# Binding the Tyr14–Trp38 face of a Bordetella DUF1508 domain protein

## The face and the antibody on it

The most distinctive feature of this site is a tryptophan on one of the target's strands, which the antibody grips from both of its chains. The target is a DUF1508 domain-containing protein from Bordetella, and the binder is an antibody Fv with a heavy and a light chain. Nothing here was measured: the structures and the binding outcomes alike were computed.

Target sequence: MGEAETDWRQADDYYWAGAPGWTICRVWVGGAYRYELWHTRDGVGRMVGSRASFQGAVALFEQQAKG

Starting antibody, heavy and light chains: VH: QVQLVQSGAEVKKPGSSVKVSCKASGGSLYNYIISWVRQAPGQGLEWMGWILLKLGMANYAQKFQGRVIITADESSNTAYMELNSLKSEDTAVYYCAKDLHPARSGFGLNFNLILAIWGQGTMVTVSS VL: DIVLTQTPLSLPVSLGDQASISCRSSQSLVDGLGNNFLHWYLQKPGQSPKLLIYKASNRASGVPDRFSGSGSGTDFTLKISRVEAEDLGVYFCSQSYQTHIVTFGAGTKLELK

This is the structural model for those sequences.
């Protein structure tokens, strides 16, 4: 998955599934929405980071995919 | 109406692991965040982490990262906390707690935790 | 990291007294909608903690109205208008303003003189 755009499928109004094991969730934080990038490995998910926009969370994923 | 019943007390040697269970009755854990909190003798409360079974998400307090694994099983309606590489300072009562509200709200997910229903606690003693 | 400081650490009372317990946060706990993510728990001797007050001022189900919470931002107070024997124990404040994270205060022991 070089720099090609990953399809993010919206599975519900609060989360999107991308590459295998990767999700973005919309989360209520302090009176505003934030978008959290999660990575599930071996059945255990962890938060990679959060951003103020969906596109920001996608950009964070792309940073992880390069490294 | 939901009740959380935890597994019995355990005595462990340093370096070993413990896995405490937390079974719910009167309602499903599926849509709720379940937290684990411990209390060393004579001390305050220390949050360890949580799980949301519906989405397979877990988060851990920095102090326990790498030593704690929190899991849950939908079919048995049971959450688990496993703590590895036990030390004497891990001697404590371990509690599970169910959040007040389902994690999903009309605005998205809500991880501002309010620990509404608590298990009875499980004493874990770590000694040689 | 958010630090919660409870005062006093020990509060001797006689039954029937009014009691007041303070919780101060190192950071504001109020969100853009005016919700304060500060909660109060009571742990009676030999028992699990029990939720008393959530979001600064909302009594949990079954909690008597002699318990009240107030405050906003960084300064919060739990009051008991007339202390009863069943109210004795350790009171903890807790914050969940930080998404995913829970912090507890050190506790205030409410005990008989």
């Amino acid at each position: 998955m070089g720099e090609a755009e990953t399809d993010w499928r919206q599975a519900d109004d609060y989360y999107w599934a991308g590459a295998p094991g990767w999700t973005i969730c919309r989360v209520w934080v302090g009176g505003a929405y934030r978008y959290e990038l999660w990575h599930t490995r071996d059945g255990v998910g962890r938060m990679v980071g959060s951003r103020a926009s969906f596109q920001g969370a996608v950009a964070l994923f792309e940073q992880q995919a390069k490294g | 109406q939901v009740q959380l019943v935890q597994s019995g007390a355990e005595v462990k040697k340093p370096g070993s692991s413990v896995k405490v269970s937390c079974k719910a009755s009167g309602g499903s854990l599926y849509n709720y965040i379940i937290s684990w909190v411990r209390q060393a003798p004579g001390q305050g409360l220390e949050w360890m982490g949580w799980i949301l079974l519906k989405l397979g998400m877990a988060n851990y307090a920095q102090k326990f990262q790498g030593r704690v694994i929190i899991t849950a099983d939908e079919s048995s309606n049971t959450a688990y906390m496993e703590l590895n590489s036990l030390k004497s300072e891990d001697t404590a009562v371990y509690y599970c707690a169910k959040d007040l509200h389902p994690a999903r709200s009309g605005f998205g997910l809500n991880f501002n935790l309010i620990l509404a229903i608590w298990g009875q606690g499980t004493m874990v003693t770590v000694s040689s | 990291d958010i630090v919660l400081t409870q005062t006093p650490l020990s509060l001797p009372v006689s039954l029937g007294d009014q009691a007041s317990i303070s919780c101060r946060s190192s950071q504001s706990l109020v969100d853009g909608l005016g919700n304060n993510f500060l909660h109060w728990y009571l742990q009676k001797p030999g028992q699990s903690p029990k939720l008393l007050i959530y979001k600064a001022s909302n009594r949990a189900s079954g909690v008597p109205d002699r318990f009240s919470g107030s405050g906003s931002g960084t300064d919060f107070t739990l009051k008991i208008s007339r202390v009863e024997a069943e109210d004795l124990g350790v009171y903890f404040c807790s914050q969940s303003y930080q998404t995913h994270i829970v912090t507890f205060g050190a506790g205030t022991k409410l005990e008989l003189k």

Residues are numbered sequentially along each chain, not by an antibody scheme. The tryptophan is target Trp38. In the starting model, heavy Trp50 and Met57 and light His100 packed against it, and His100 also hydrogen-bonded target Glu36. Heavy Leu109 paired backbone to backbone with target Arg26 and Trp28. Heavy Arg104 formed salt bridges with target Asp12 and Asp13 beside Tyr14, and light Asp31 and Leu33 covered target Gly30 and Trp28.

## The rim: Gly45, Glu36, Trp28 and Gly30

Trial 1 was the heavy-chain swap G56R, in CDR-H2. Scored against the target, the variant showed a predicted gain in affinity and became the current lead. Gly56 had made no steady contact with the target. Arg56 paired backbone to backbone with target Gly45, and so did its neighbour, heavy Ala58. The gain probably came from that new pairing, since the arginine side chain itself showed no clear partner.

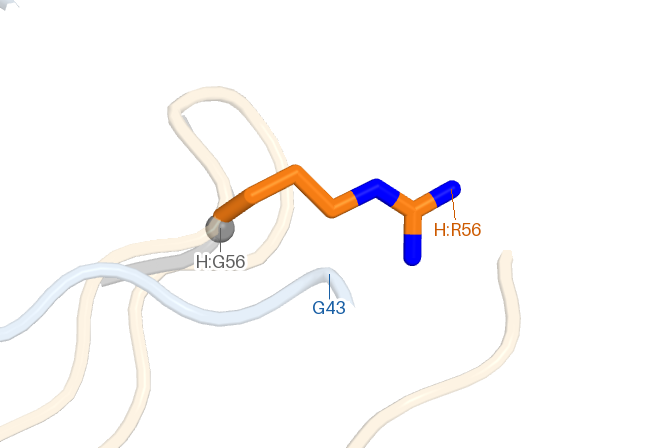
Heavy G56R near target Gly43, with the old side chain in gray, the new one in orange and the target residue in blue. These views use one predicted model apiece and draw its polar contacts as dashes; the discussion ignores those that don't recur across predictions.

Trial 2 was the light-chain swap T99D, in CDR-L3. The predicted call was that it reduced binding, so the current lead stayed. Thr99 had lightly touched target Val27, Val29 and Glu36; Asp99 held none of them steadily, and the salt bridge from heavy Arg104 to target Asp13 disappeared too. A likely reason is charge, as the swap brought a negative group close to the negative Glu36.

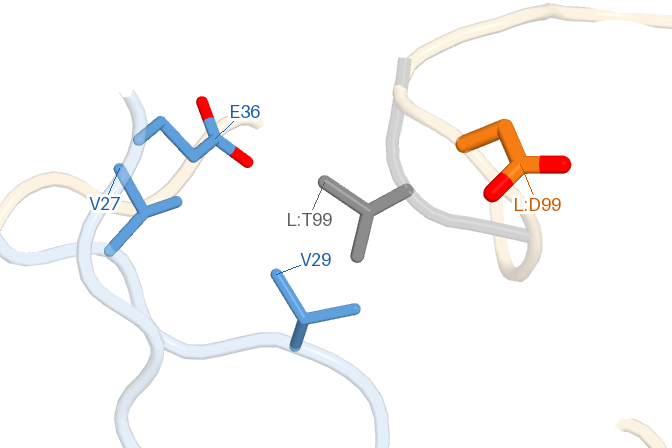
Light T99D beside target Val27, Val29 and Glu36.

Trial 3 was the heavy-chain swap N112D, in CDR-H3. Scored against the current lead, its predicted binding was judged worse, and the swap was dropped. Asn112 had only grazed target Trp28, and Asp112 lost even that. The two side chains are nearly the same size, so the added negative charge is the likelier culprit.

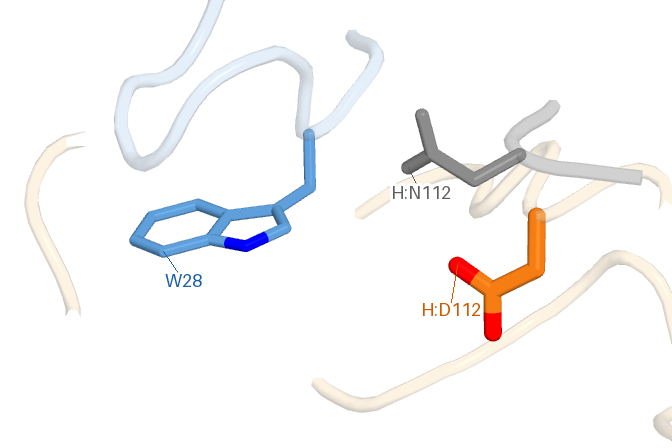
Heavy N112D beside target Trp28.

Trial 4 was the light-chain swap D31G, in CDR-L1. The binder bearing it was predicted to stick to the target far worse than the current lead, which stayed in place. Asp31 had packed against target Gly30. With Gly31 the model could no longer place the antibody reliably, so the new contacts cannot be read. Glycine has no side chain to fill that space, which may be why the loss was so large.

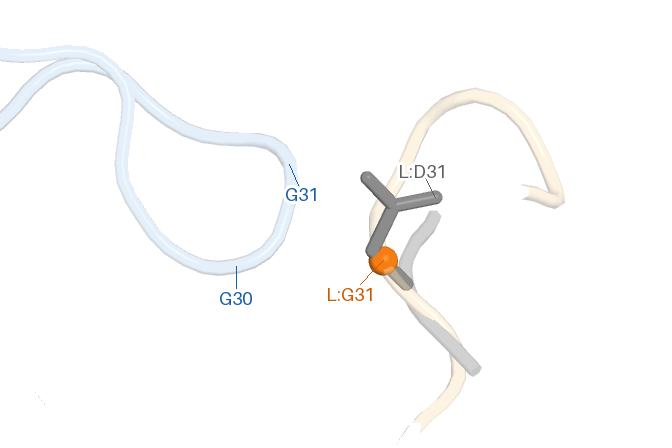
Light D31G beside target Gly30 and Gly31.

## The Tyr14 and Trp38 side

Trial 5 was the heavy-chain swap K54P, in CDR-H2. Scored against the target, the variant showed no real change in predicted affinity, and the current lead was kept. Lys54 had hydrogen-bonded target Tyr14, while Pro54 made no steady contact. That single polar contact was apparently worth little to the prediction.

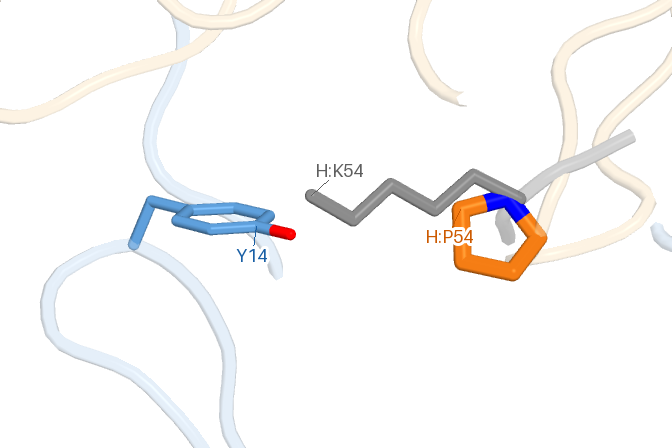
Heavy K54P beside target Tyr14.

Trial 6 was the heavy-chain swap R104P, in CDR-H3. The predicted call was that it enhanced binding, and it was carried forward as the current lead. Arg104 had packed on target Tyr14 and held a salt bridge with target Asp13. Pro104 kept the packing and gave up the salt bridge. The contacts do not explain a gain; they suggest only that the charge pair mattered less than the nonpolar contact with Tyr14.

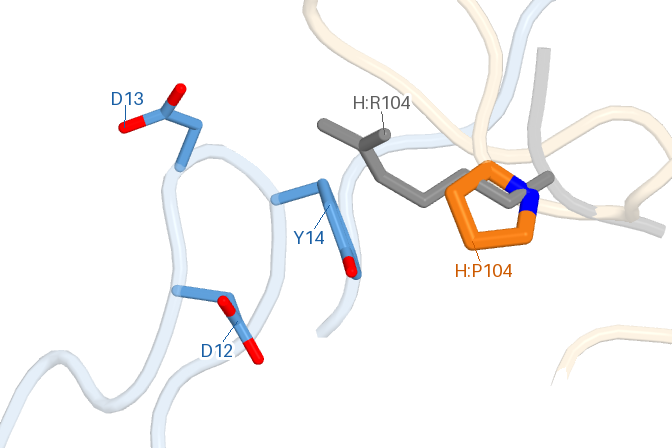
Heavy R104P beside target Asp12, Asp13 and Tyr14.

Trial 7 was the heavy-chain swap M57L, in CDR-H2. Scored against the current lead, its predicted binding was judged far worse, and the lead did not change. Met57 had packed on target Cys25 and Trp38; with Leu57 no dependable arrangement of the complex emerged. Both side chains are greasy, so hydrophobic character alone seems not to be enough here. Methionine's longer, unbranched shape may matter.

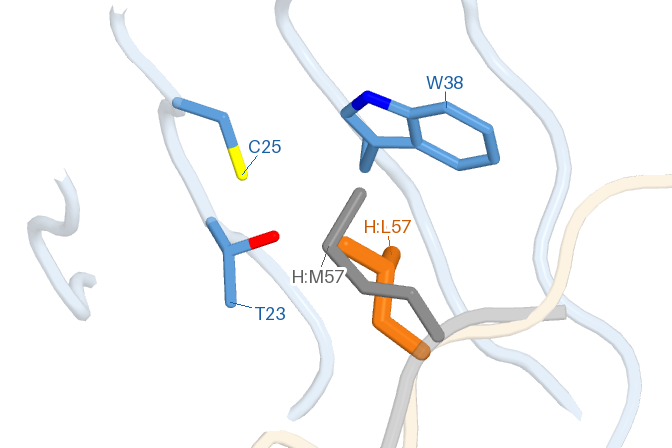
Heavy M57L beside target Thr23, Cys25 and Trp38.

Trial 8 was the heavy-chain swap K54W, a second look at that CDR-H2 position. The binder bearing it was predicted to stick far worse than the current lead, so Lys54 remained. In the lead, Lys54 lay against target Tyr14. The tryptophan version gave no trustworthy placement. Since proline had been tolerated here, sheer bulk is a plausible problem, even next to an aromatic partner.

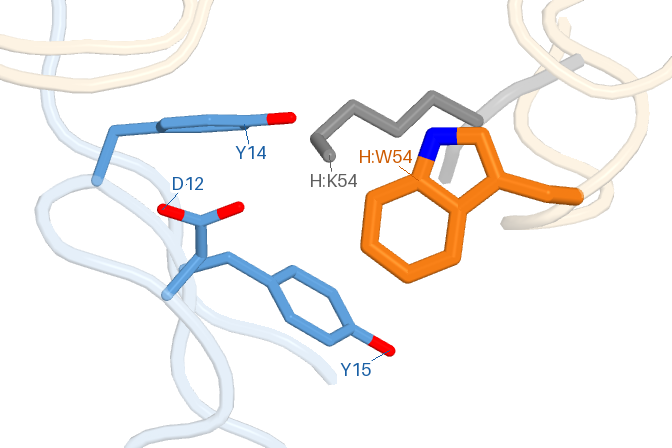
Heavy K54W beside target Asp12, Tyr14 and Tyr15.

## The Trp28 and Gly30 side

Trial 9 was the heavy-chain swap N112T, in CDR-H3. Scored against the target, the variant showed a large predicted loss in affinity, and Asn112 was retained. Asn112 made only slight contact with target Trp28, and the threonine variant could not be positioned with confidence. Like aspartate before it, threonine lacks asparagine's neutral amide, which may be what this position needs. So faint a contact does not account for so large a drop.

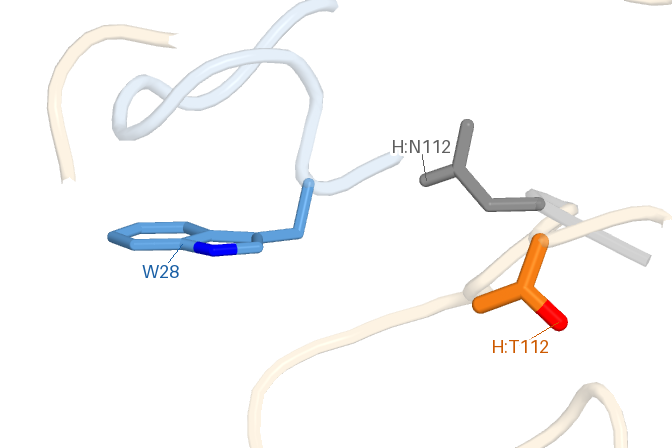
Heavy N112T beside target Trp28.

Trial 10 was the light-chain swap D31W, in CDR-L1. The predicted call was that it reduced binding severely, and the current lead stood. Asp31 again started out packed on target Gly30, and the tryptophan variant yielded no reliable pose. Tryptophan is far larger than aspartate and was probably too big for the space. Together with the glycine result, this points to a side chain of modest size.

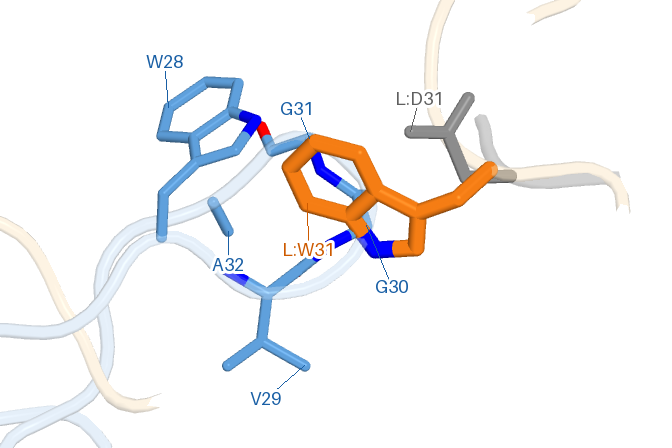
Light D31W, laid onto the earlier design's pose, beside target Trp28, Val29, Gly30, Gly31 and Ala32.

Trial 11 was the light-chain swap G32H, also in CDR-L1. Scored against the current lead, its predicted binding was judged equivalent, so Gly32 was kept. Gly32 touched target Gly30 only slightly, and His32 did much the same. The larger, more polar side chain seems to have found nothing new to hold.

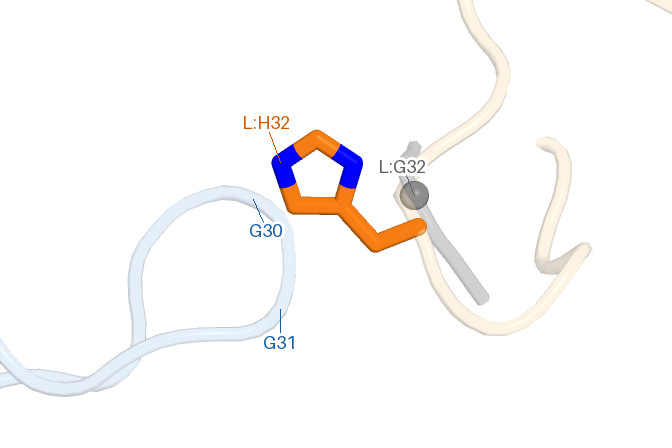
Light G32H beside target Gly30 and Gly31.

## The Arg26 strand and its neighbours

Trial 12 was the heavy-chain swap F107G, in CDR-H3. The binder bearing it was predicted to stick to the target better than the current lead, and it took over that role. Phe107 had packed on target Tyr33, and its backbone had hydrogen-bonded target Arg26 and Tyr33. Gly107 kept only the bond to Arg26. Elsewhere, the backbone of heavy Ser105 gained a hydrogen bond to target Trp28, heavy Lys54 hydrogen-bonded Tyr14, and light Leu33 moved from Trp28 to Gly31. Removing the bulky ring probably let the surroundings settle differently.

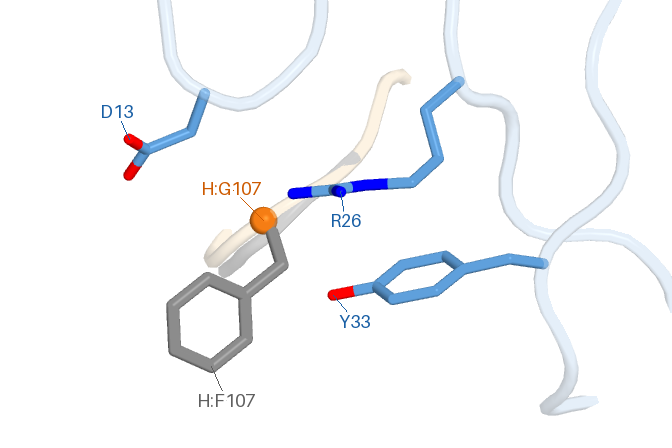
Heavy F107G beside target Asp13, Arg26 and Tyr33.

Trial 13 was the heavy-chain swap G107W, at the same CDR-H3 position. Scored against the target, the variant showed a predicted loss in affinity, and Gly107 stayed. Trp107 kept the backbone bond to target Arg26 and packed on Tyr33. Light Leu33 returned to Trp28 and light His100 reached Met47, but Ser105 lost its bond to Trp28. As with phenylalanine, a large ring at 107 seems to cost more than its packing returns.

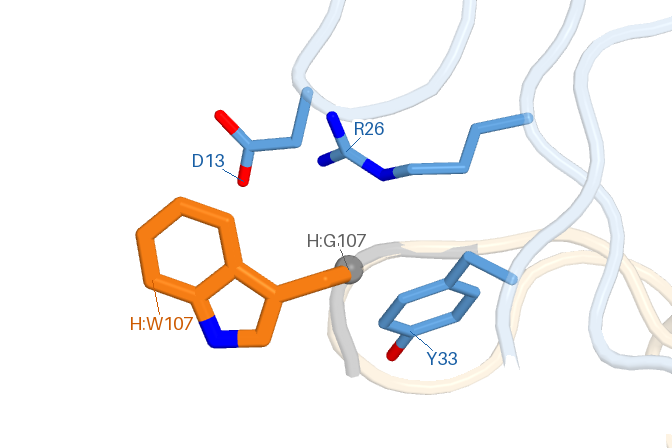
Heavy G107W beside target Asp13, Arg26 and Tyr33.

Trial 14 was the heavy-chain swap L53M, in CDR-H2. The predicted call was that it did nothing to binding, and Leu53 was left in place. Neither residue made steady contact with the target. One greasy side chain had replaced another away from the interface, which fits a flat result.

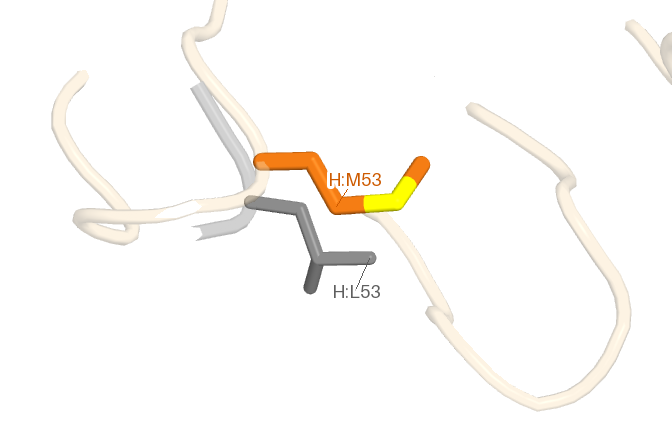
Heavy L53M, with no target residue close enough to be drawn.

Trial 15 was the heavy-chain swap N112K, in CDR-H3. Scored against the current lead, its predicted binding was judged far worse, and Asn112 stayed once more. The slight touch on target Trp28 gave way to a variant with no dependable pose. Lysine is longer and positively charged, and it too lacks the neutral amide.

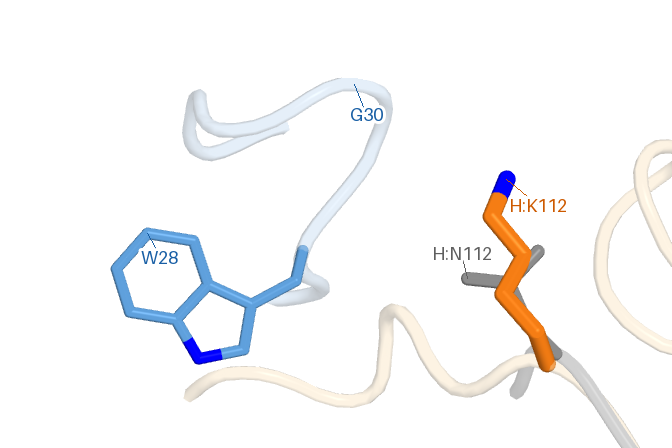
Heavy N112K, laid onto the earlier design's pose, beside target Trp28 and Gly30.

The best design overall was therefore the one carrying G56R + R104P + F107G, all on the heavy chain. It was predicted to bind far better than the starting antibody, though its modelled interface deserves only moderate confidence.

Final antibody, heavy and light chains: VH: QVQLVQSGAEVKKPGSSVKVSCKASGGSLYNYIISWVRQAPGQGLEWMGWILLKLRMANYAQKFQGRVIITADESSNTAYMELNSLKSEDTAVYYCAKDLHPAPSGGGLNFNLILAIWGQGTMVTVSS VL: DIVLTQTPLSLPVSLGDQASISCRSSQSLVDGLGNNFLHWYLQKPGQSPKLLIYKASNRASGVPDRFSGSGSGTDFTLKISRVEAEDLGVYFCSQSYQTHIVTFGAGTKLELK

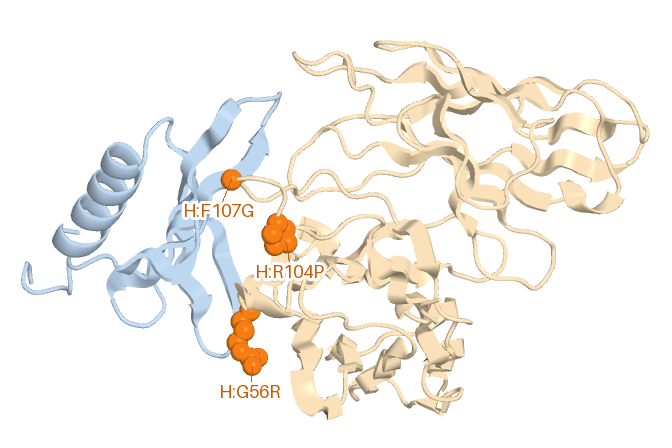
The whole final complex, with the target in pale blue, the binder in pale orange and the side chains that differ from the start as orange spheres.

## What this target wants from a binder

The predictions favor a nonpolar grip on the target's strands. Heavy Met57 against Cys25 and Trp38 is the best-supported part of it, since even leucine was predicted to fail there. Heavy Trp50, Leu55, Leu109 and Phe111 and light His100 also line the modelled interface, but they were never varied, so their individual worth is unknown.

Beside Tyr14, the predictions favor a compact nonpolar residue at heavy 104, where proline outscored arginine despite losing a salt bridge. Heavy 54 accepts lysine or proline but not tryptophan. At heavy 107 the predictions favor glycine over either large aromatic ring, with the backbone bond to Arg26 kept throughout. Arginine at heavy 56 is favored too, probably through backbone pairing with Gly45 rather than its side chain.

Two positions look sensitive beyond what their contacts show. Heavy 112 is best left as asparagine, since aspartate, threonine and lysine were all predicted to be worse. Light 31 is best left as aspartate, since neither glycine nor tryptophan would do. Light 32 and heavy 53 look permissive, at least to the single swap tried at each.

The things to avoid are a negative charge at light 99, near Glu36, and large aromatic side chains at heavy 54, heavy 107 or light 31. A new contact is not proof of a gain: tryptophan at heavy 107 packed on Tyr33 and was still predicted to bind less well.